# Fitting a minibinder to a charged surface with a greasy patch

How does a small protein grip a surface that mixes arginines and glutamates with exposed methionine and leucine? Charged groups give up water reluctantly unless they find a partner, while nonpolar groups need a neighbor of matching shape. That is the problem posed by this site on an RHS repeat protein from a Deltaproteobacteria bacterium.

The target sequence, possibly a single domain of the protein: MEETGLEVLLEELEMRYEYDATGRIAGTRNGGILPRFVLGRSREGCLWRFRVDLPAESLKAISRLAGREKGFPIETVGSPRPPERLVMIERLLSQNGVAARARREDVTRGGVSVAELWIID

The starting minibinder, 63 residues long: MREFARIIEKDSKTPEDAKKDLELVVRVLNPQSIRELQKAIAAMGDTELLNILLEVISEIAAE

Co-folded model of the target and the binder:
Amino acid sequence: MEETGLEVLLEELEMRYEYDATGRIAGTRNGGILPRFVLGRSREGCLWRFRVDLPAESLKAISRLAGREKGFPIETVGSPRPPERLVMIERLLSQNGVAARARREDVTRGGVSVAELWIID
Amino acid sequence: MREFARIIEKDSKTPEDAKKDLELVVRVLNPQSIRELQKAIAAMGDTELLNILLEVISEIAAE
């Protein structure tokens, strides 16, 4: 049975973070900063998670943007361009005075890049 | 705000979609950012989108 990029993203998000009953990021499993927002992108599409403390209006606006993001183009190699709507998401998160800047991390399986995370602390 | 406005225009298939998108954004953005968005849309020359934004601003202010 072949594991999809979305299944890989679900596993990675579960491995990195602890979630409350509503599925929001409530802690980290390996230390570090608790991100406000994480967007995972694979060839099949995107998944995203919000920190527990984000306002409902922000969740609604950002979810609409994130839901429009497509997965990687087929045959993309190396470093793909950032998701188009990421700059808008950063702007929406920055409205509370704390600058929001996304950083990218590869998600690998067997030494091969199969997905990516865009993390806004 | 130029890229923000461009993406809203690109993503909005119908006036109803545009109004929903703009409503969600206006509820989150501070007043300065809303003014910047208004100017960016005006600079694009998109009269329909600008009118929708102004309608949204007015409706939210009346709540």

Every structure and binding effect here is computed, and none is measured. Each variant is built from, and compared with, the best design so far, called the reference. Mutations are always in the binder, and target residues are identified as such.

## 1. F4V and D11A

Problem: What is the call on F4V with D11A: keep, cut, or indifferent?

Solution: Cut; predicted binding worsens. Both positions lie in the binder's first helix. In the reference, F4 rests against target M88, R91 and L92, while D11 forms salt bridges with target R68 and R85. The variant has no reliable modelled pose. Losing either the aromatic ring or the negative charge could be responsible.

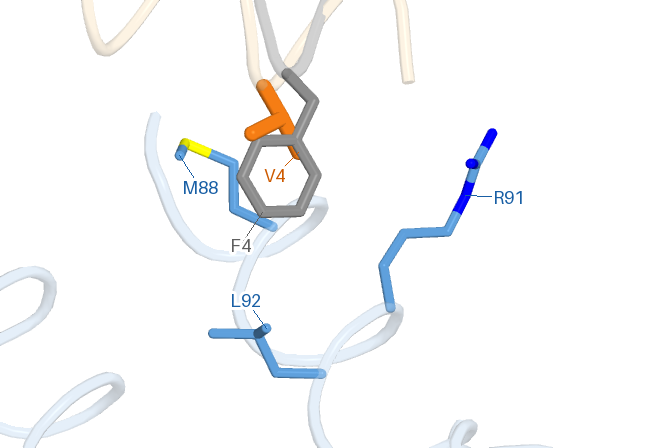
F4V overlaid on the reference pose near target M88, R91 and L92, with the old side chain gray, the new one orange and target residues blue. The close-ups each come from a single predicted structure, whose polar contacts are dashed; some don't hold up in repeat predictions, and the text doesn't count them.

## 2. D21E

Problem: What would you expect D21E to do to binding strength, if anything?

Solution: Weaken it, according to the prediction. D21, in the second helix, lies against target R64 and pairs with the charges of target R64 and R68. Glutamate keeps the charge but adds a methylene, and the binder's placement becomes uncertain. This suggests that reach matters here as well as charge.

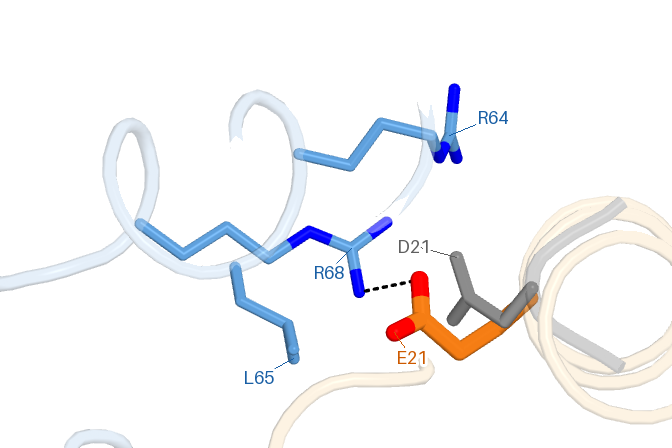
D21E with target R64, L65 and R68.

## 3. D11E and K20M

Problem: Does combining D11E with K20M reduce binding to the target?

Solution: Yes, it reduces predicted binding. D11E lengthens the acid that bridges target R68 and R85, while K20M puts a neutral side chain where the second helix touches target R64. No dependable pose emerges. Disturbed salt bridges are a plausible cause, but the mutations cannot be judged separately.

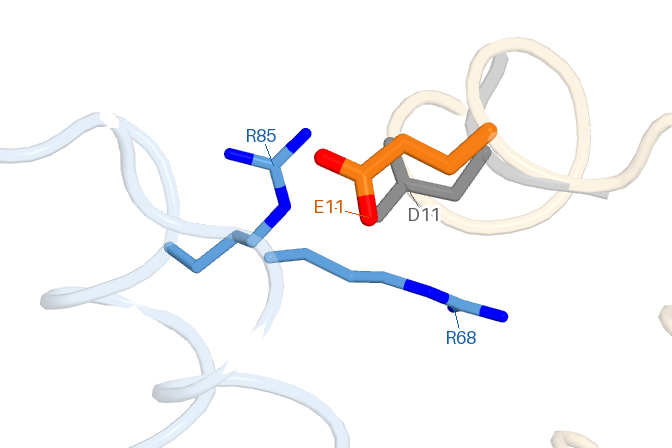
D11E overlaid on the reference pose, with target R68 and R85.

## 4. K20R

Problem: What does K20R do to the interaction with the target?

Solution: Nothing notable; the modelled interaction holds, and the reference keeps K20. Like lysine, arginine lies against target R64, with its positive charge close to the target's own. Trading one cation for another probably leaves the electrostatics much as they were.

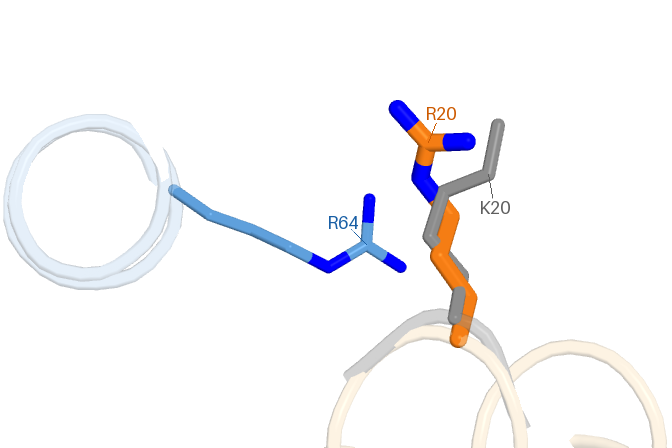
K20R beside target R64.

## 5. F4I and I7L

Problem: F4I plus I7L: good idea or bad idea for binding?

Solution: Neither, really. Predicted binding holds steady, and the pair is not adopted. In the reference, F4 and I7 both touch target M88 from the first helix. The variant docks differently, with neither new side chain in lasting contact with the target. The tie therefore does not show that these residues are interchangeable in the original pose.

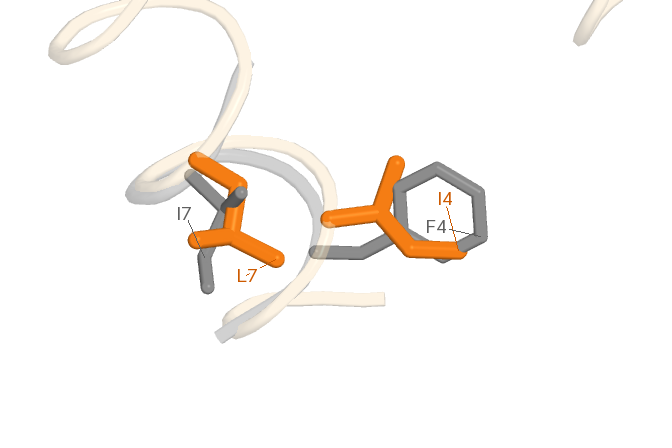
F4I and I7L, with the old binder superimposed on the new pose and no target residue near enough to draw.

## 6. V28A

Problem: Is V28A one to keep, one to cut, or a matter of indifference?

Solution: Cut; computed binding worsens. V28 sits at the end of the second helix, against target E57 and L92. Alanine lacks valine's branching methyl groups, and the variant cannot be placed with confidence. That small nonpolar bulk probably helps seat the helix.

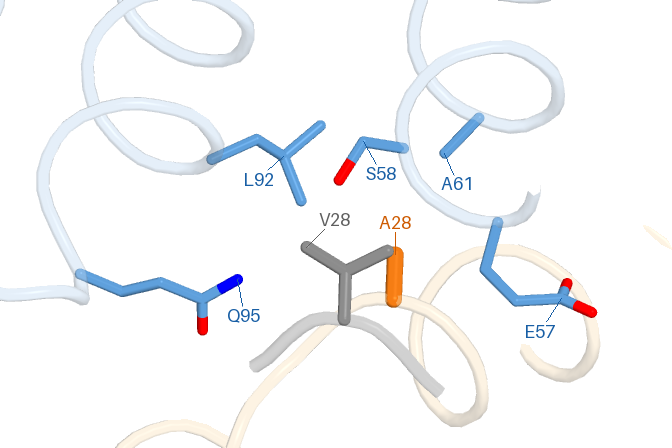
V28A among target E57, S58, A61, L92 and Q95.

## 7. L29I

Problem: How would you expect binding strength to respond to L29I?

Solution: It is predicted to weaken. L29, in the loop after the second helix, nestles against target L92 and Q95. Isoleucine is the same size but branches closer to the backbone, and it yields no trustworthy pose. Being greasy is apparently not enough at this position.

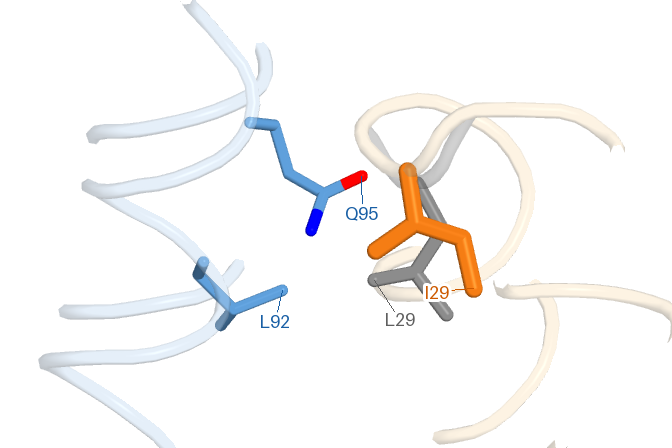
L29I overlaid on the reference pose, with target L92 and Q95.

## 8. K20E

Problem: Does K20E reduce binding to the target?

Solution: No, it increases predicted binding, and this variant becomes the reference. Where lysine merely leaned on target R64, glutamate forms a salt bridge with it. Binder D17 loses its own bridge to that arginine, so the benefit may come partly from removing a positive charge beside another.

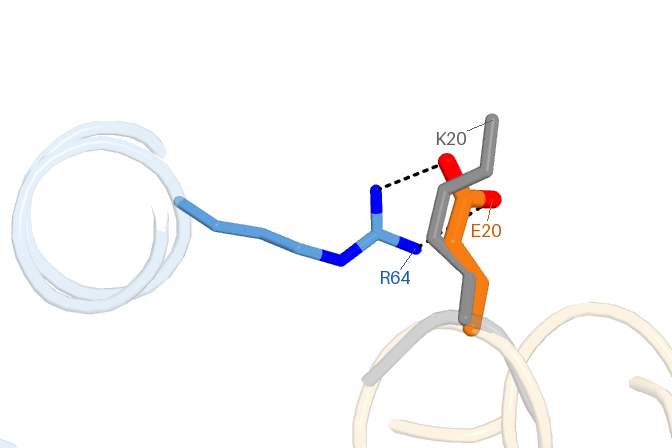
K20E beside target R64.

## 9. L29M

Problem: How does L29M affect the interaction?

Solution: It loosens the modelled interaction severely, so L29 stays. Flexible, unbranched methionine replaces the leucine that meets target L92 and Q95, and no convincing pose results. Together with L29I, this points to a preference for leucine's particular shape.

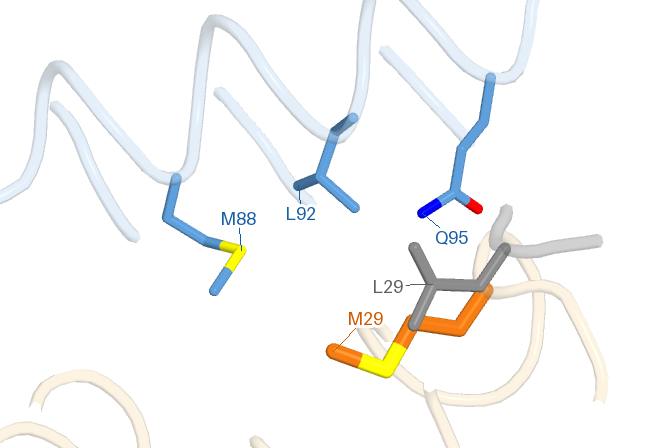
L29M with target M88, L92 and Q95.

## 10. L24Y

Problem: Is L24Y a good idea or a bad idea for binding?

Solution: Bad idea; predicted binding drops sharply. From the second helix, L24 lies across target K60, A61 and R64. With tyrosine, the binder has no well-defined placement. A large, rigid ring with a polar tip may not fit so close to the target helix.

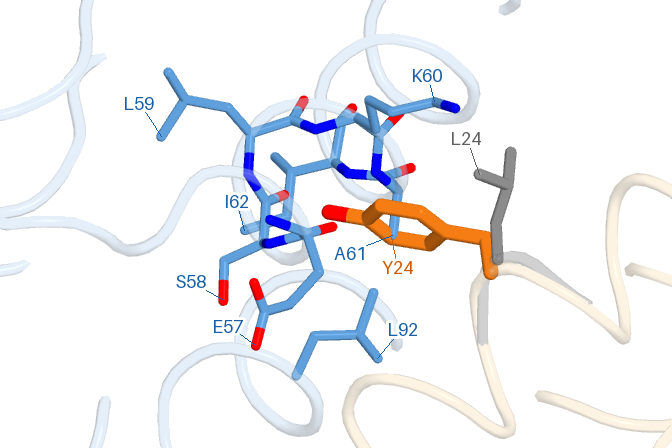
L24Y overlaid on the reference pose, with target residues E57 through I62 and L92.

## 11. S33D

Problem: Keep, cut, or indifferent: where does S33D land?

Solution: Keep; predicted binding improves, and S33D joins K20E in the reference. S33, in the third helix, only grazes target Q95. Aspartate makes a hydrogen bond to that glutamine and a salt bridge to target R91. A carboxylate can serve both partners, which likely explains the gain.

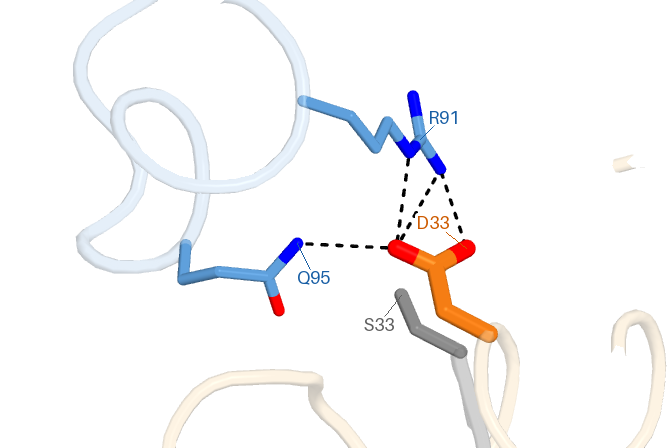
S33D with target R91 and Q95.

## 12. I7Q and A40G

Problem: What, if anything, should I7Q with A40G do to binding strength?

Solution: The pair is predicted to weaken it. In the current reference, I7 touches target E84, R85 and M88. Glutamine loses the contact with target E84, and binder R6 loses its salt bridge to the same residue. Position 40, in the third helix, makes no persistent target contact before or after, though glycine can destabilize a helix. Either mutation could contribute.

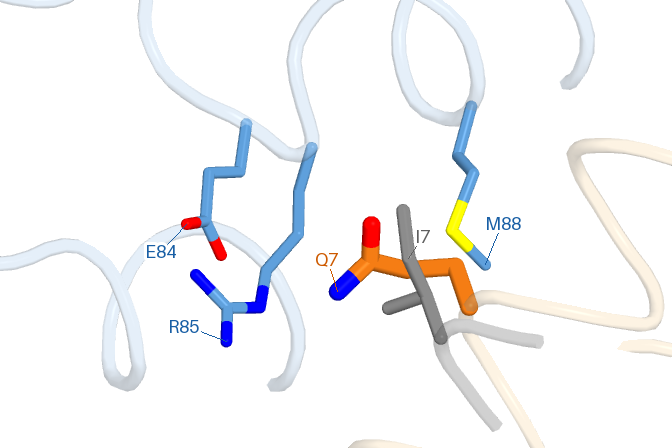
I7Q with target E84, R85 and M88.

## 13. I7Q

Problem: Does I7Q alone reduce binding?

Solution: Yes, it reduces computed binding, and the reference is unchanged. Q7 again rests on target R85 and M88, while both it and binder R6 lose their hold on target E84. A40G is thus not needed for a decline, and those lost contacts are a possible cause.

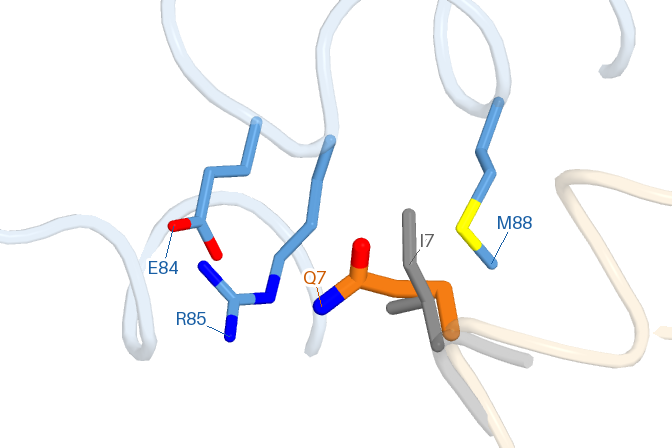
I7Q beside target E84, R85 and M88.

## 14. I7Q and T47D

Problem: What does I7Q with T47D do to the interaction?

Solution: It tightens the predicted interaction greatly, and both mutations enter the reference. Q7 makes the same contacts as it does alone, and the bridge from binder R6 to target E84 is again lost. Binder N30 gains packing against target Q95. Position 47, in the fourth helix, has no stable target contact as either threonine or aspartate.

Since I7Q alone does worse, the comparison credits T47D, at least alongside Q7. The contacts do not explain so large a gain. Added negative charge might favor an arginine-rich site from a distance, but that is conjecture.

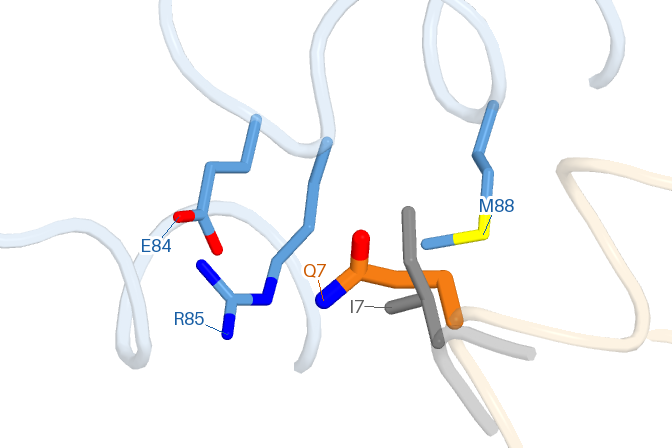
I7Q near target E84, R85 and M88.

## 15. D11E and E20Q

Problem: D11E plus E20Q: good idea or bad idea?

Solution: Bad idea; predicted affinity falls steeply. E11 still touches target R68 and bridges to target R85, but its salt bridge with the former is gone. Neutral Q20 only brushes target R64, where E20 made an ion pair. New packing, of binder D21 on target R64 and binder V28 on target Q95, apparently cannot compensate. Each mutation costs a charge pairing, so neither can be singled out.

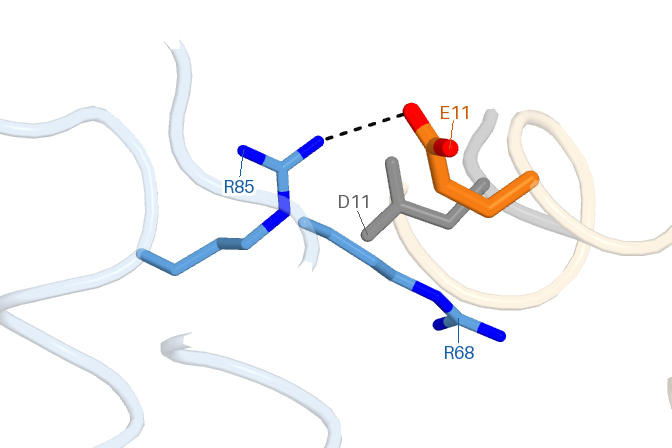
D11E with target R68 and R85.

## 16. R27E

Problem: Does R27E reduce binding to the target?

Solution: Yes, it reduces predicted binding by a wide margin. Position 27, in the second helix, lies against target E57 with either side chain. The swap puts an acid beside an acid, making repulsion the likely cause. The loss comes even though binder D17 regains its bridge to target R64, and binder D21 and V28 add packing.

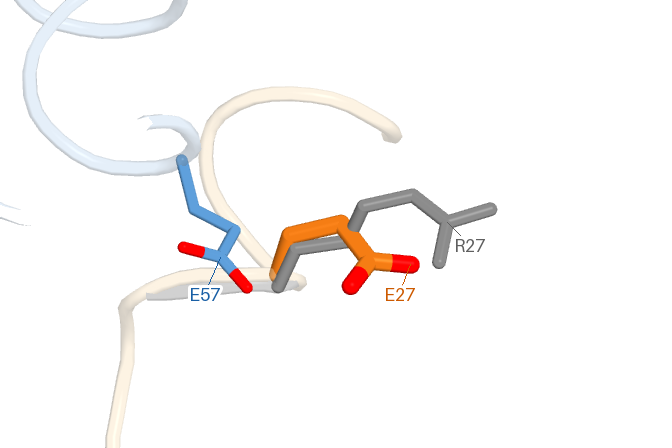
R27E beside target E57.

## 17. L24A

Problem: What becomes of the interaction with L24A?

Solution: Nothing notable; the computed interaction holds, and the reference keeps L24. Alanine retains the contact with target A61 but no longer reaches target K60 or R64. Elsewhere, binder V28 gains packing on target Q95 as binder N30 loses it, and binder D11 loses its bridge to target R68. The contacts do not explain why this costs so little. Given L24Y, the position seems to tolerate shrinking much better than growing.

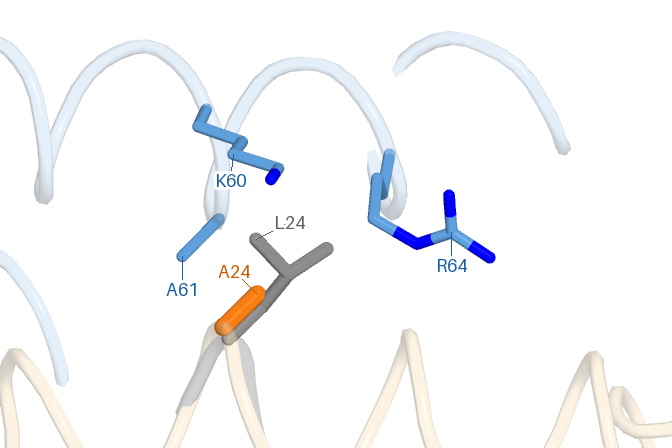
L24A with target K60, A61 and R64.

## What this target wants from a binder

The best design is variant 14, which carries I7Q, K20E, S33D and T47D. It is predicted to bind far better than the starting design, and its interface is modelled with confidence.

Its sequence: MREFARQIEKDSKTPEDAKEDLELVVRVLNPQDIRELQKAIAAMGDDELLNILLEVISEIAAE

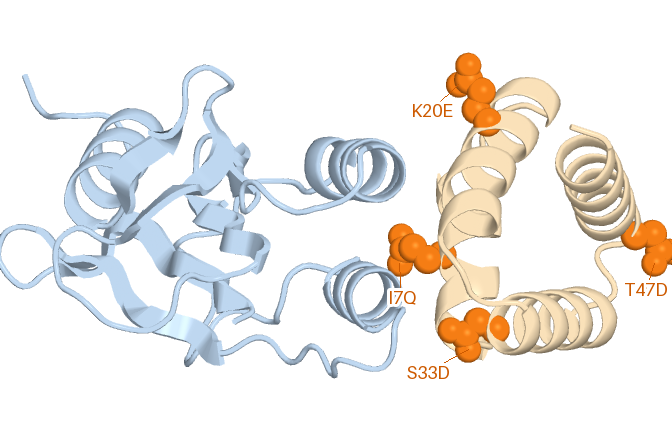
The final complex, with the target pale blue, the binder pale orange and side chains that differ from the start as orange spheres.

The predictions favor acids facing the target's arginines: D11 for target R68 and R85, E20 for target R64, D21 for target R64 and R68, and D33 for target R91. Near the target's acids, the favored design stays positive, with K10 at target E84 and R27 at target E57. Away from the interface, D47 is favored alongside Q7, although Q7 is no asset alone.

For packing, the predictions favor V28 and L29 against target L92, with neighboring N30 hydrogen bonding to target Q95. F4 covers target M88, R91 and L92 in this pose, though its contribution is never isolated. Position 24 accepts leucine or alanine.

The changes to avoid, on these predictions, are a longer acid at binder position 21, a bulky tyrosine at 24, a negative charge at 27, trimming V28 to alanine, and replacing L29 even with isoleucine or methionine.